The target is the DnaA regulatory inactivator Hda from Holospora.

Target sequence: MIYTHPVLPLFWNPLLDNDSFCVGQSNVHAFEWIQKEKWPCQHVNIYGPKDSGKTHLGMLWAKKHNAVWLPCAHASFVNTKGKYVLDISSCSFNEQDILGFLEEIRESGSSCLWLSALPLHLYCSYPALRSRVIAFLCIQIQEPDDVLLLKVLKKAFYDVGFIVYPQILDFLVKRMDRSFSSIRTIVEKVHEYTLKHHANLSISVVKAALNWKNDCGM

Starting minibinder sequence: GFREIEKAAGIAAKEMKEQVDSGEKSLEDLKREKLKEVEKIENPEEREFAEFMLWSVYELFKRAKER

Predicted starting complex, target first:
């Protein structure tokens, strides 16, 4: 089955690897930390807005280290020295469970990458937990700026065979959701439209492919 | 999105544990069933992440049995 294009196969490199991740001002510090062979600490908290690339970074780290992505922070999931990822935005934040989990990580000599929207200590009401968590290495990812979005968008088009005029890239960056997840959707829809309609890439073609304005028949 | 896949994986982990504990299905059968659902995901980035999440759930149960 053709995954991304029903008429022609879309040849796509692995999407969640190091080579697919664009580094910019908003994410360079986090990227450097997940690339380290070893951390001088057991816990790193990467925090930032939704769709800022946190999940992609977590995936990179997890693949590099064969880390297990946990559904929640529970001591029973830590049975040997290992590496773990927790995204607290996808599970309930139970402070008693987390305290037990932290003890198991400490005792086993394990490591954990924590993903969150805010610095993890802001989720803590228990003083004992907050004092432990505030000692984590906290790294912020910010919303990508226009420069980074443009870079990623240009690369994504290039990967499917388009050399895109700066005017079209600028048009897209100014109107798209400011997230990396929307870039693949944009490129796929535009690519599919140009093949189906035998069209050259232009602002009018982009508008039609994305159905972005009332002039496209709302 | 990735968040929805994470939430679905957590729910699936709970459901899989219940079915394995009851003896209704084997862990391998459940993995096979969930993989078929993952293969239906159209977005390749989301599908790649969902495959990894399924691997992580399987590893948790596998390690629990080996204890």
């Amino acid at each position: 089955m053709i995954y991304t294009h029903p008429v022609l196969p879309l040849f796509w490199n692995p999407l969640l690897d190091n080579d697919s991740f664009c580094v910019g001002q908003s994410n360079v510090h986090a990227f450097e930390w997940i690339q380290k062979e070893k951390w001088p600490c057991q816990h790193v908290n990467i925090y930032g807005p939704k769709d800022s690339g946190k999940t992609h970074l977590g995936m990179l780290w997890a693949k590099k280290h064969n880390a297990v992505w946990l559904p929640c922070a529970h001591a029973s999931f830590v049975n040997t020295k290992g590496k773990y990822v927790l995204d607290i935005s996808s599970c309930s934040f139970n402070e008693q469970d987390i305290l037990g989990f932290l003890e198991e990580i400490r005792e086993s000599g394990s490591s954990c990458l924590w993903l969150s929207a805010l610095p993890l200590h802001l989720y803590c009401s228990y003083p004992a937990l907050r004092s432990r968590v505030i000692a984590f290495l906290c790294i912020q990812i910010q919303e990508p700026d226009d420069v980074l979005l443009l870079k990623v968008l240009k690369k994504a088009f290039y990967d499917v065979g388009f050399i895109v005029y700066p005017q079209i890239l600028d048009f897209l960056v100014k109107r798209m959701d400011r997230s990396f997840s929307s870039i693949r959707t944009i490129v796929e829809k535009v690519h599919e439209y140009t093949l189906k309609h035998h069209a050259n890439l232009s602002i009018s073609v982009v508008k039609a492919a994305l159905n972005w304005k009332n002039d496209c028949g709302m | 999105g990735f968040r929805e896949i994470e939430k679905a994986a957590g729910i699936a982990a709970k459901e899989m544990k219940e079915q394995v504990d009851s003896g209704e299905k084997s862990l391998e059968d459940l993995k096979r069933e969930k993989l078929k659902e993952v293969e239906k995901i159209e977005n390749p980035e989301e599908r790649e992440f969902a495959e990894f999440m399924l691997w992580s759930v399987y590893e948790l149960f596998k390690r629990a049995k080996e204890r």

All structures and binding effects described here are computed predictions, not laboratory measurements.

What does p.Phe52Tyr do in the binder's third helix, where Phe52 lies against target Met59, Ala62, Lys63 and Trp69? Computed binding goes up, and this variant becomes the template, the best design so far and the basis for the next trial. Tyr52 keeps those neighbours and adds hydrogen bonds to the backbone of target Ala62 and Ala67. Its hydroxyl probably anchors a ring that already fits.

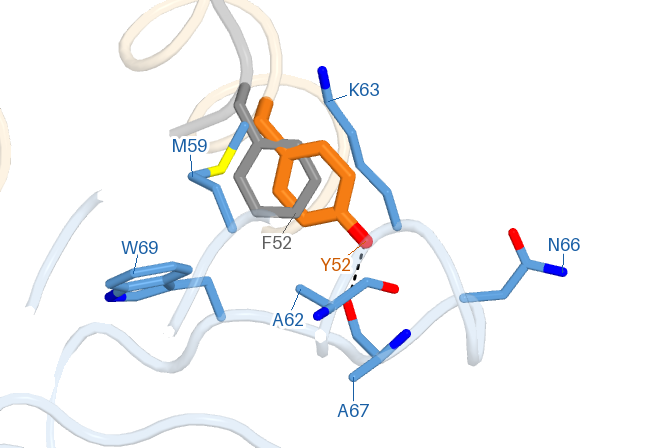
Replacement p.Phe52Tyr, old side chain gray and new orange, with target Met59, Ala62, Lys63, Ala67 and Trp69 in blue. The close-ups each come from a single predicted structure, whose polar contacts are dashed; only those that persist from model to model count as bonds in the text.

How does p.Arg3Glu + p.Leu30Ala fare, when first-helix Arg3 only grazes target Lys50, Ser89 and Ser90, and second-helix Leu30 has no lasting target contact? The predicted effect is positive, and both replacements enter the template. Glu3 forms a salt bridge with target Lys50. Trading like charges for opposite ones may help, but this trial cannot separate the two replacements.

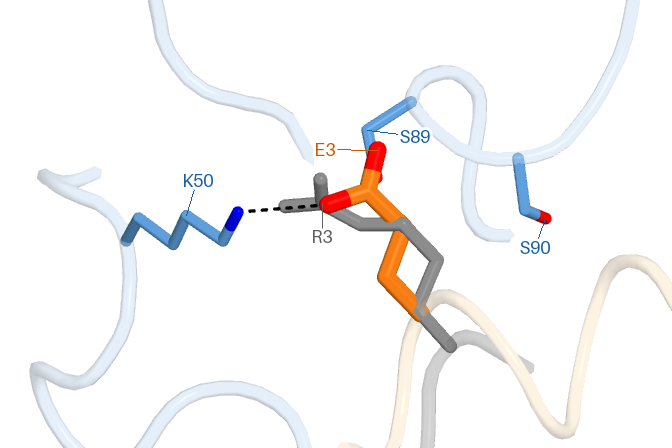
Replacement p.Arg3Glu with target Lys50, Ser89 and Ser90.

In the binder's third helix, Glu48 touches target Pro14, hydrogen-bonds to the backbone of Leu15 and Leu16, and forms a salt bridge with Lys63. What follows from p.Glu48Leu + p.Tyr52Trp, which also changes the tyrosine bonded to target Ala62 and Ala67? Computed binding goes down sharply. The binder cannot be placed reliably, so its new contacts are unknown. Lost polar bonds, an oversized ring or both could be responsible.

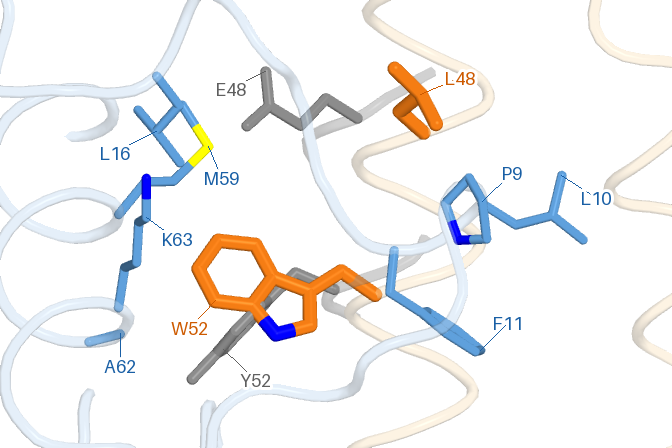
Replacements p.Glu48Leu + p.Tyr52Trp with target Leu16, Met59, Ala62 and Lys63.

What about p.Arg47Phe, at a third-helix position with no consistent target partner? It is predicted to be harmless but brings no gain, so the template keeps Arg47. The new ring reaches target Val7, a hydrophobic contact that apparently adds little.

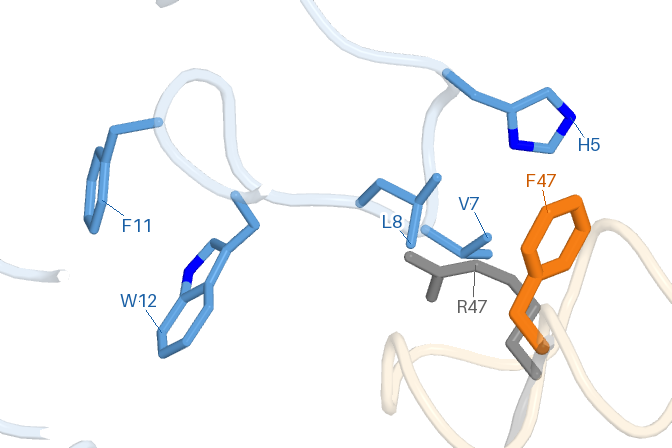
Replacement p.Arg47Phe with target Val7, Leu8, Phe11 and Trp12.

What happens when p.Glu48Arg reverses the charge of the residue that holds target Lys63 and the backbone of Leu15 and Leu16? The predicted effect is strongly negative. Arg48 rests against target Asn13 instead, and the binder shifts, losing among other contacts the salt bridge from its Glu3 to target Lys50. Arginine probably fails because it can neither accept the backbone hydrogen bonds nor attract Lys63.

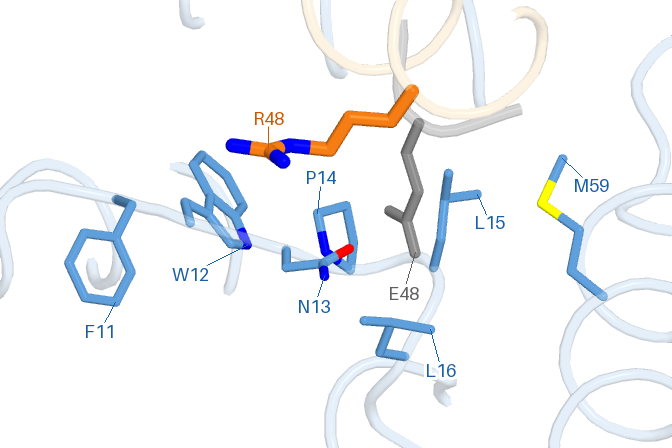
Replacement p.Glu48Arg with target Asn13, Pro14, Leu15 and Leu16.

The binder's third-helix Ser56 sits against target Val68 and Trp69 and hydrogen-bonds to the latter's backbone. How does p.Glu48Phe + p.Ser56Val behave, changing both this serine and the partner of target Lys63? It is predicted to be very harmful. No trustworthy bound arrangement emerges. Neither new side chain can form hydrogen bonds, a plausible cause, though the share of each is unknown.

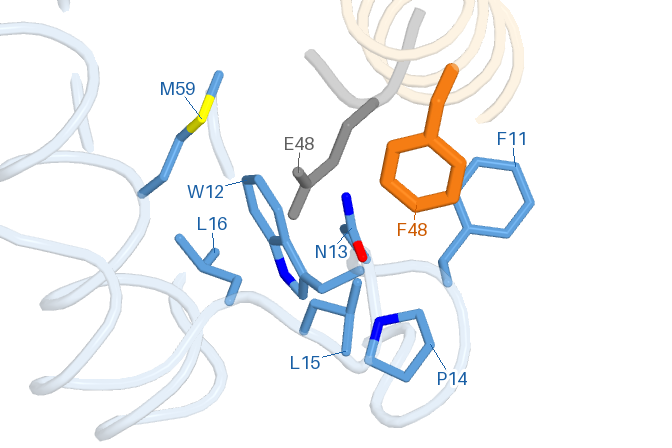
Replacement p.Glu48Phe with target Phe11, Asn13, Leu16 and Met59.

In the binder's first helix, Glu6 hydrogen-bonds to target Trp69 and Ser90, close to the like-charged Asp87. What does p.Glu6Asn + p.Glu48Phe do, again altering the partner of target Lys63? Computed binding goes down. Asn6 keeps only target Ser90, while Phe48 lies against target Phe11, Asn13, Leu16 and Met59. The added packing seems not to repay the polar bonds lost at the two positions.

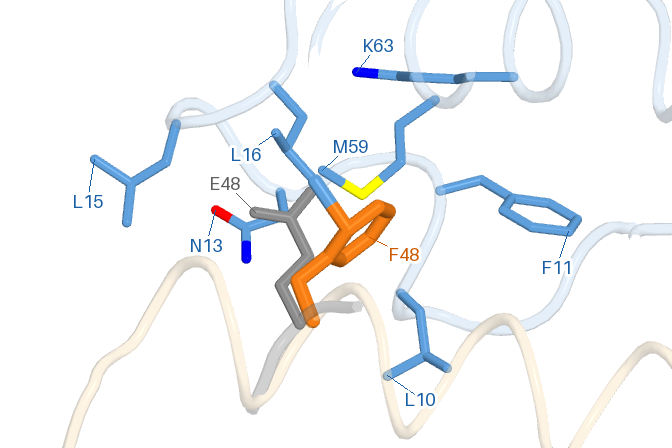
Replacement p.Glu48Phe with target Phe11, Asn13, Leu16, Met59 and Lys63.

What comes of p.Ala13Tyr, where the first-helix alanine makes no regular contact with the target? This replacement is predicted to be helpful and joins the template. Tyr13 meets target Phe77, so the larger aromatic side chain probably spans a gap that alanine leaves open.

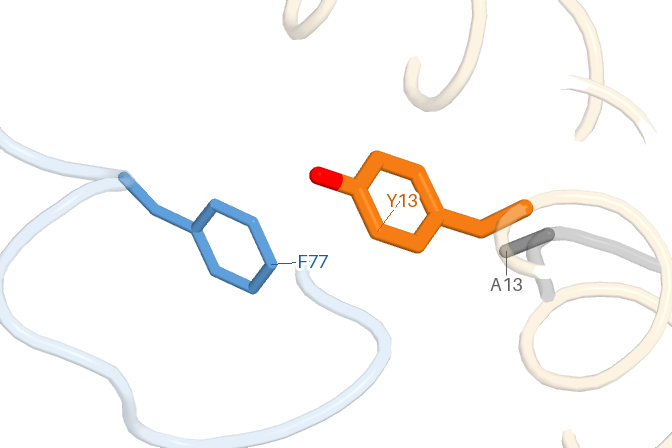
Replacement p.Ala13Tyr with target Phe77.

How does p.Phe2Tyr + p.Arg63Ser compare, given that first-helix Phe2 touches target Thr55 and third-helix Arg63 hydrogen-bonds through its backbone to target Asn79? Computed binding stays about level, and the template stands. Both new residues keep the same partners, which may explain the tolerance, although binder Leu60 loses touch with target Leu70.

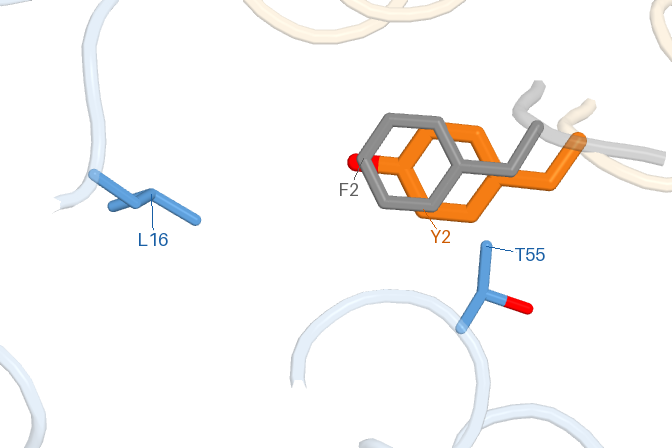
Replacement p.Phe2Tyr with target Leu16 and Thr55.

What results from p.Glu6Thr + p.Glu48Leu, changing one glutamate bonded to target Trp69 and Ser90 and another bonded to Leu15, Leu16 and Lys63? The predicted effect is negative. The binder moves, with Thr6 merely touching target Ser90 and Leu48 touching target Asn13 and Leu16. The missing polar bonds are a likely cause, but neither replacement can be blamed alone.

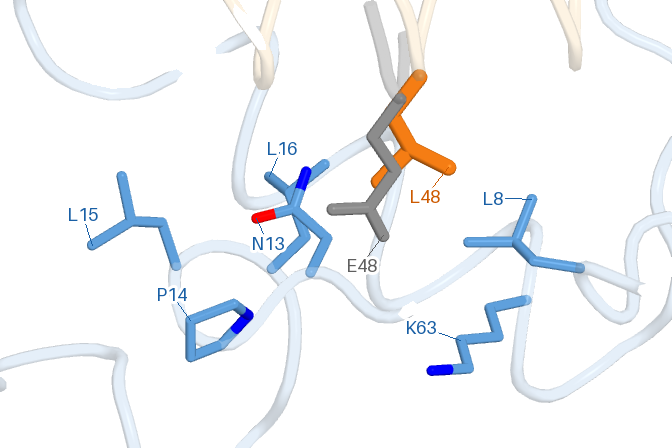
Replacement p.Glu48Leu with target Asn13, Leu15, Leu16 and Lys63.

In the current template, binder Glu3 only brushes target Lys50 and Ser90. What if p.Glu3Arg restores the starting residue? The predicted effect is neutral, and Glu3 stays. Arg3 hydrogen-bonds to target Ser89. Either charge seems acceptable here, which cautions against crediting the earlier gain to the salt bridge alone.

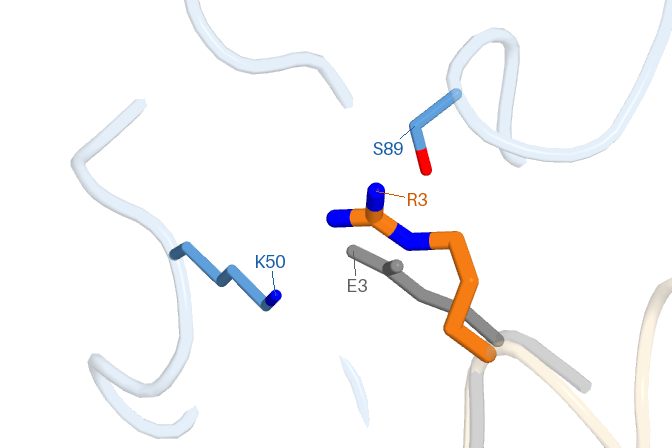
Replacement p.Glu3Arg with target Lys50 and Ser89.

On the binder's third helix, Glu45 contacts target Leu15 and Leu16 and forms a salt bridge with Arg184, while binder Met53 leans on target Trp69. How does p.Glu45Asn + p.Met53Arg fare? The pair is predicted to be harmful. Asn45 touches target Pro14 and Leu16 without the salt bridge, and Arg53 still meets Trp69. The cost could come from the lost charge pair, from putting a charge on a hydrophobic patch, or from both.

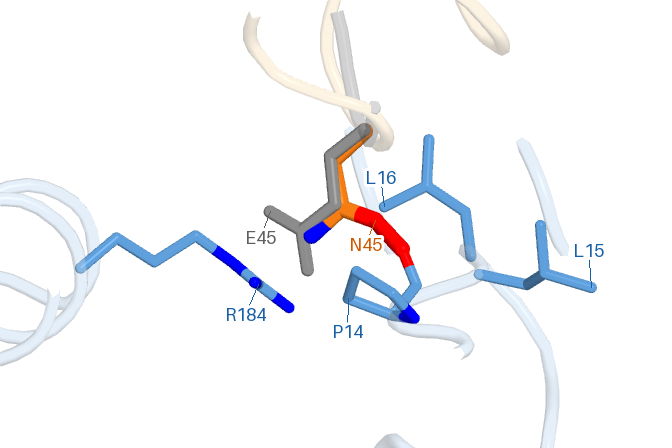
Replacement p.Glu45Asn with target Pro14, Leu15, Leu16 and Arg184.

What does p.Glu6Ile do by itself, at the position that hydrogen-bonds to target Trp69 and Ser90? Computed binding goes down steeply. Ile6 touches both residues but bonds to neither. The binder shifts, and its Glu45 and Glu48 lose their bonds to target Arg184 and Leu16, respectively. A polar side chain here may help to align the whole interface.

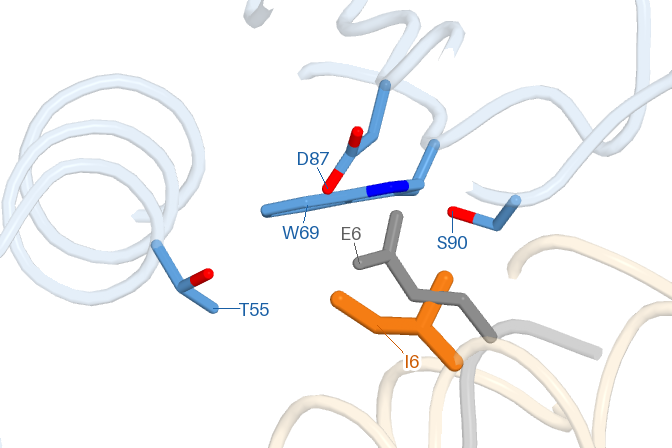
Replacement p.Glu6Ile with target Trp69, Asp87 and Ser90.

What is the effect of p.Phe49Tyr, where the third-helix ring nestles against target Thr55, Met59 and Trp69? It is predicted to be severely harmful. Tyr49 has the same neighbours, so the contacts do not explain the result. One possibility is that the hydroxyl is buried without a partner, unlike that of binder Tyr52.

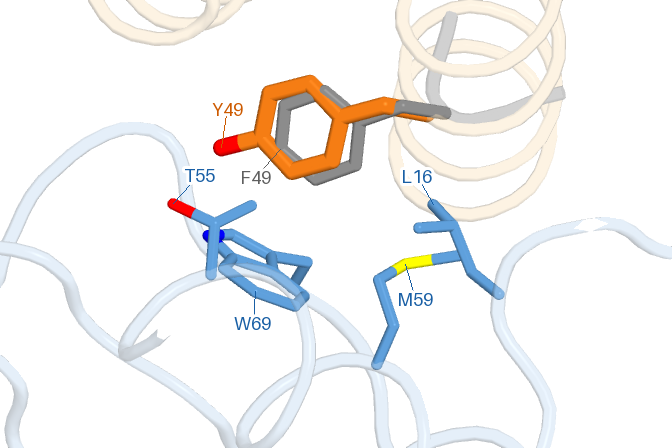
Replacement p.Phe49Tyr with target Thr55, Met59 and Trp69.

How does p.Glu3Ser + p.Gly10Tyr play out in the first helix, where Glu3 skims target Lys50 and Ser90 and Gly10 scarcely reaches target Pro71? Computed binding is essentially unchanged, and neither replacement is kept. Ser3 has no stable partner, Tyr10 lies against target Pro71 and Cys72, and binder Glu6 loses its packing against target Trp69. Small gains and losses may cancel.

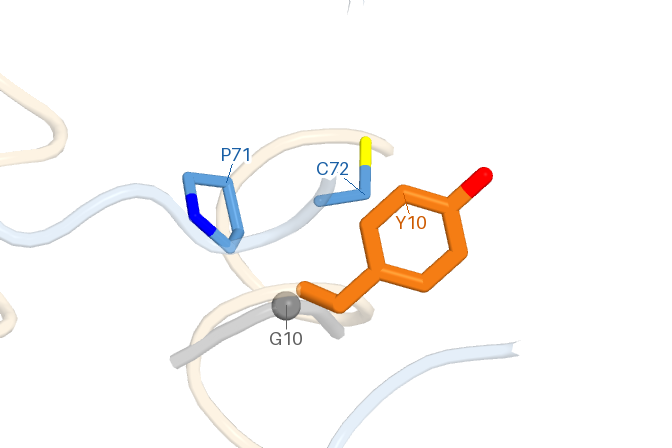
Replacement p.Gly10Tyr with target Pro71 and Cys72.

What happens with p.Glu6His, replacing the glutamate that bonds to target Trp69 and Ser90 beside Asp87? It is predicted to be harmless, and the template retains Glu6. His6 hydrogen-bonds to the backbone of target Leu70 and touches Pro71 and Ser90. This alternative bond, perhaps with less repulsion from Asp87, may compensate where isoleucine cannot.

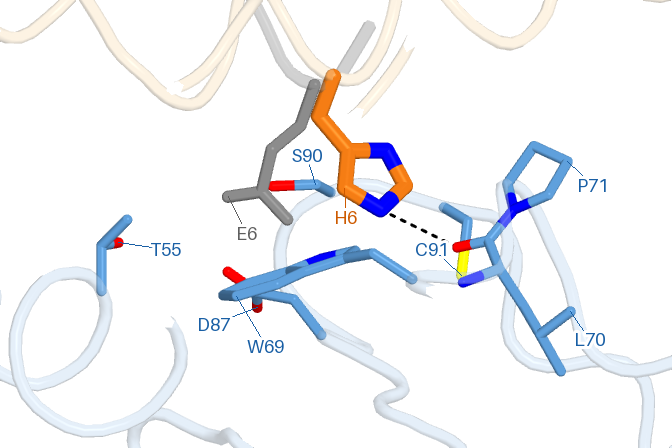
Replacement p.Glu6His with target Leu70, Pro71, Asp87 and Ser90.

What does p.Asn43Glu do in the binder loop where Asn43 hydrogen-bonds to target Glu188? Computed binding holds roughly steady, and Asn43 remains. The bond gives way to neighbouring negative charges, and binder Tyr52 loses contact with target Trp69. These contacts do not explain the tolerance, though a flexible loop might soften the repulsion.

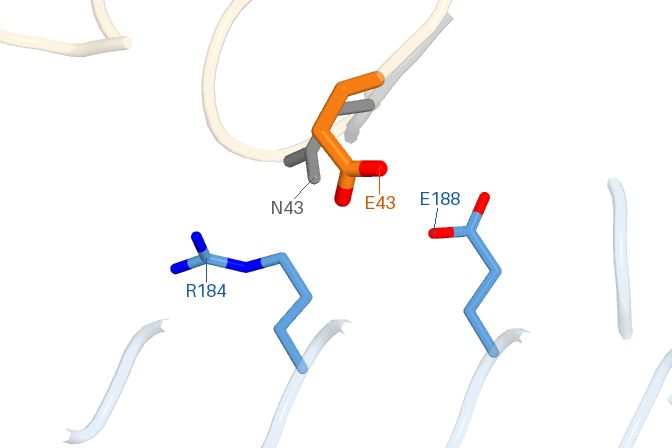
Replacement p.Asn43Glu with target Arg184 and Glu188.

The best design overall carries p.Arg3Glu + p.Ala13Tyr + p.Leu30Ala + p.Phe52Tyr, and its predicted binding is far better than that of the start.

Final minibinder sequence: GFEEIEKAAGIAYKEMKEQVDSGEKSLEDAKREKLKEVEKIENPEEREFAEYMLWSVYELFKRAKER

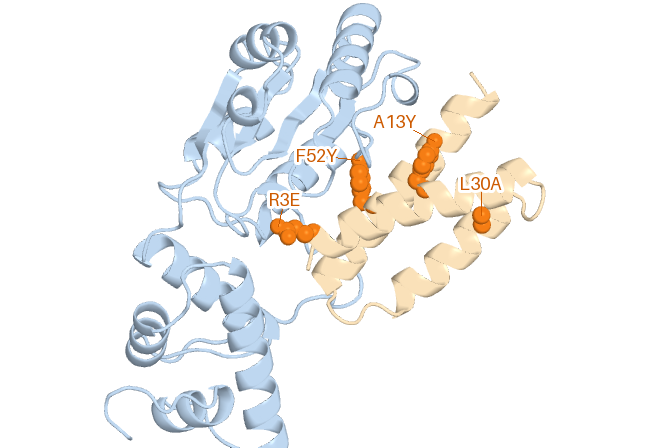
The final complex, target pale blue and binder pale orange, with side chains that differ from the start as orange spheres.

The predictions favor a binder whose third helix lays hydrophobic side chains across the target: Phe49, Tyr52 and Met53 around target Met59 and Trp69, with Trp55 and Leu60 against target Val68. Tyrosine suits binder position 52, where it bonds to the target backbone, and position 13, where it reaches target Phe77.

Around this core they favor polar anchors: glutamate at binder position 48 for target Lys63 and the backbone of Leu15 and Leu16, and glutamate or histidine at binder position 6. Binder Glu45, Met53 and Ser56 look worth keeping, although they are tested only in combinations. Binder positions 2, 3, 10, 43, 47 and 63 tolerate the replacements tried. The predictions argue against tyrosine at 49, isoleucine at 6 and arginine at 48, and every combination that puts a hydrophobic residue at 48 also lowers computed binding.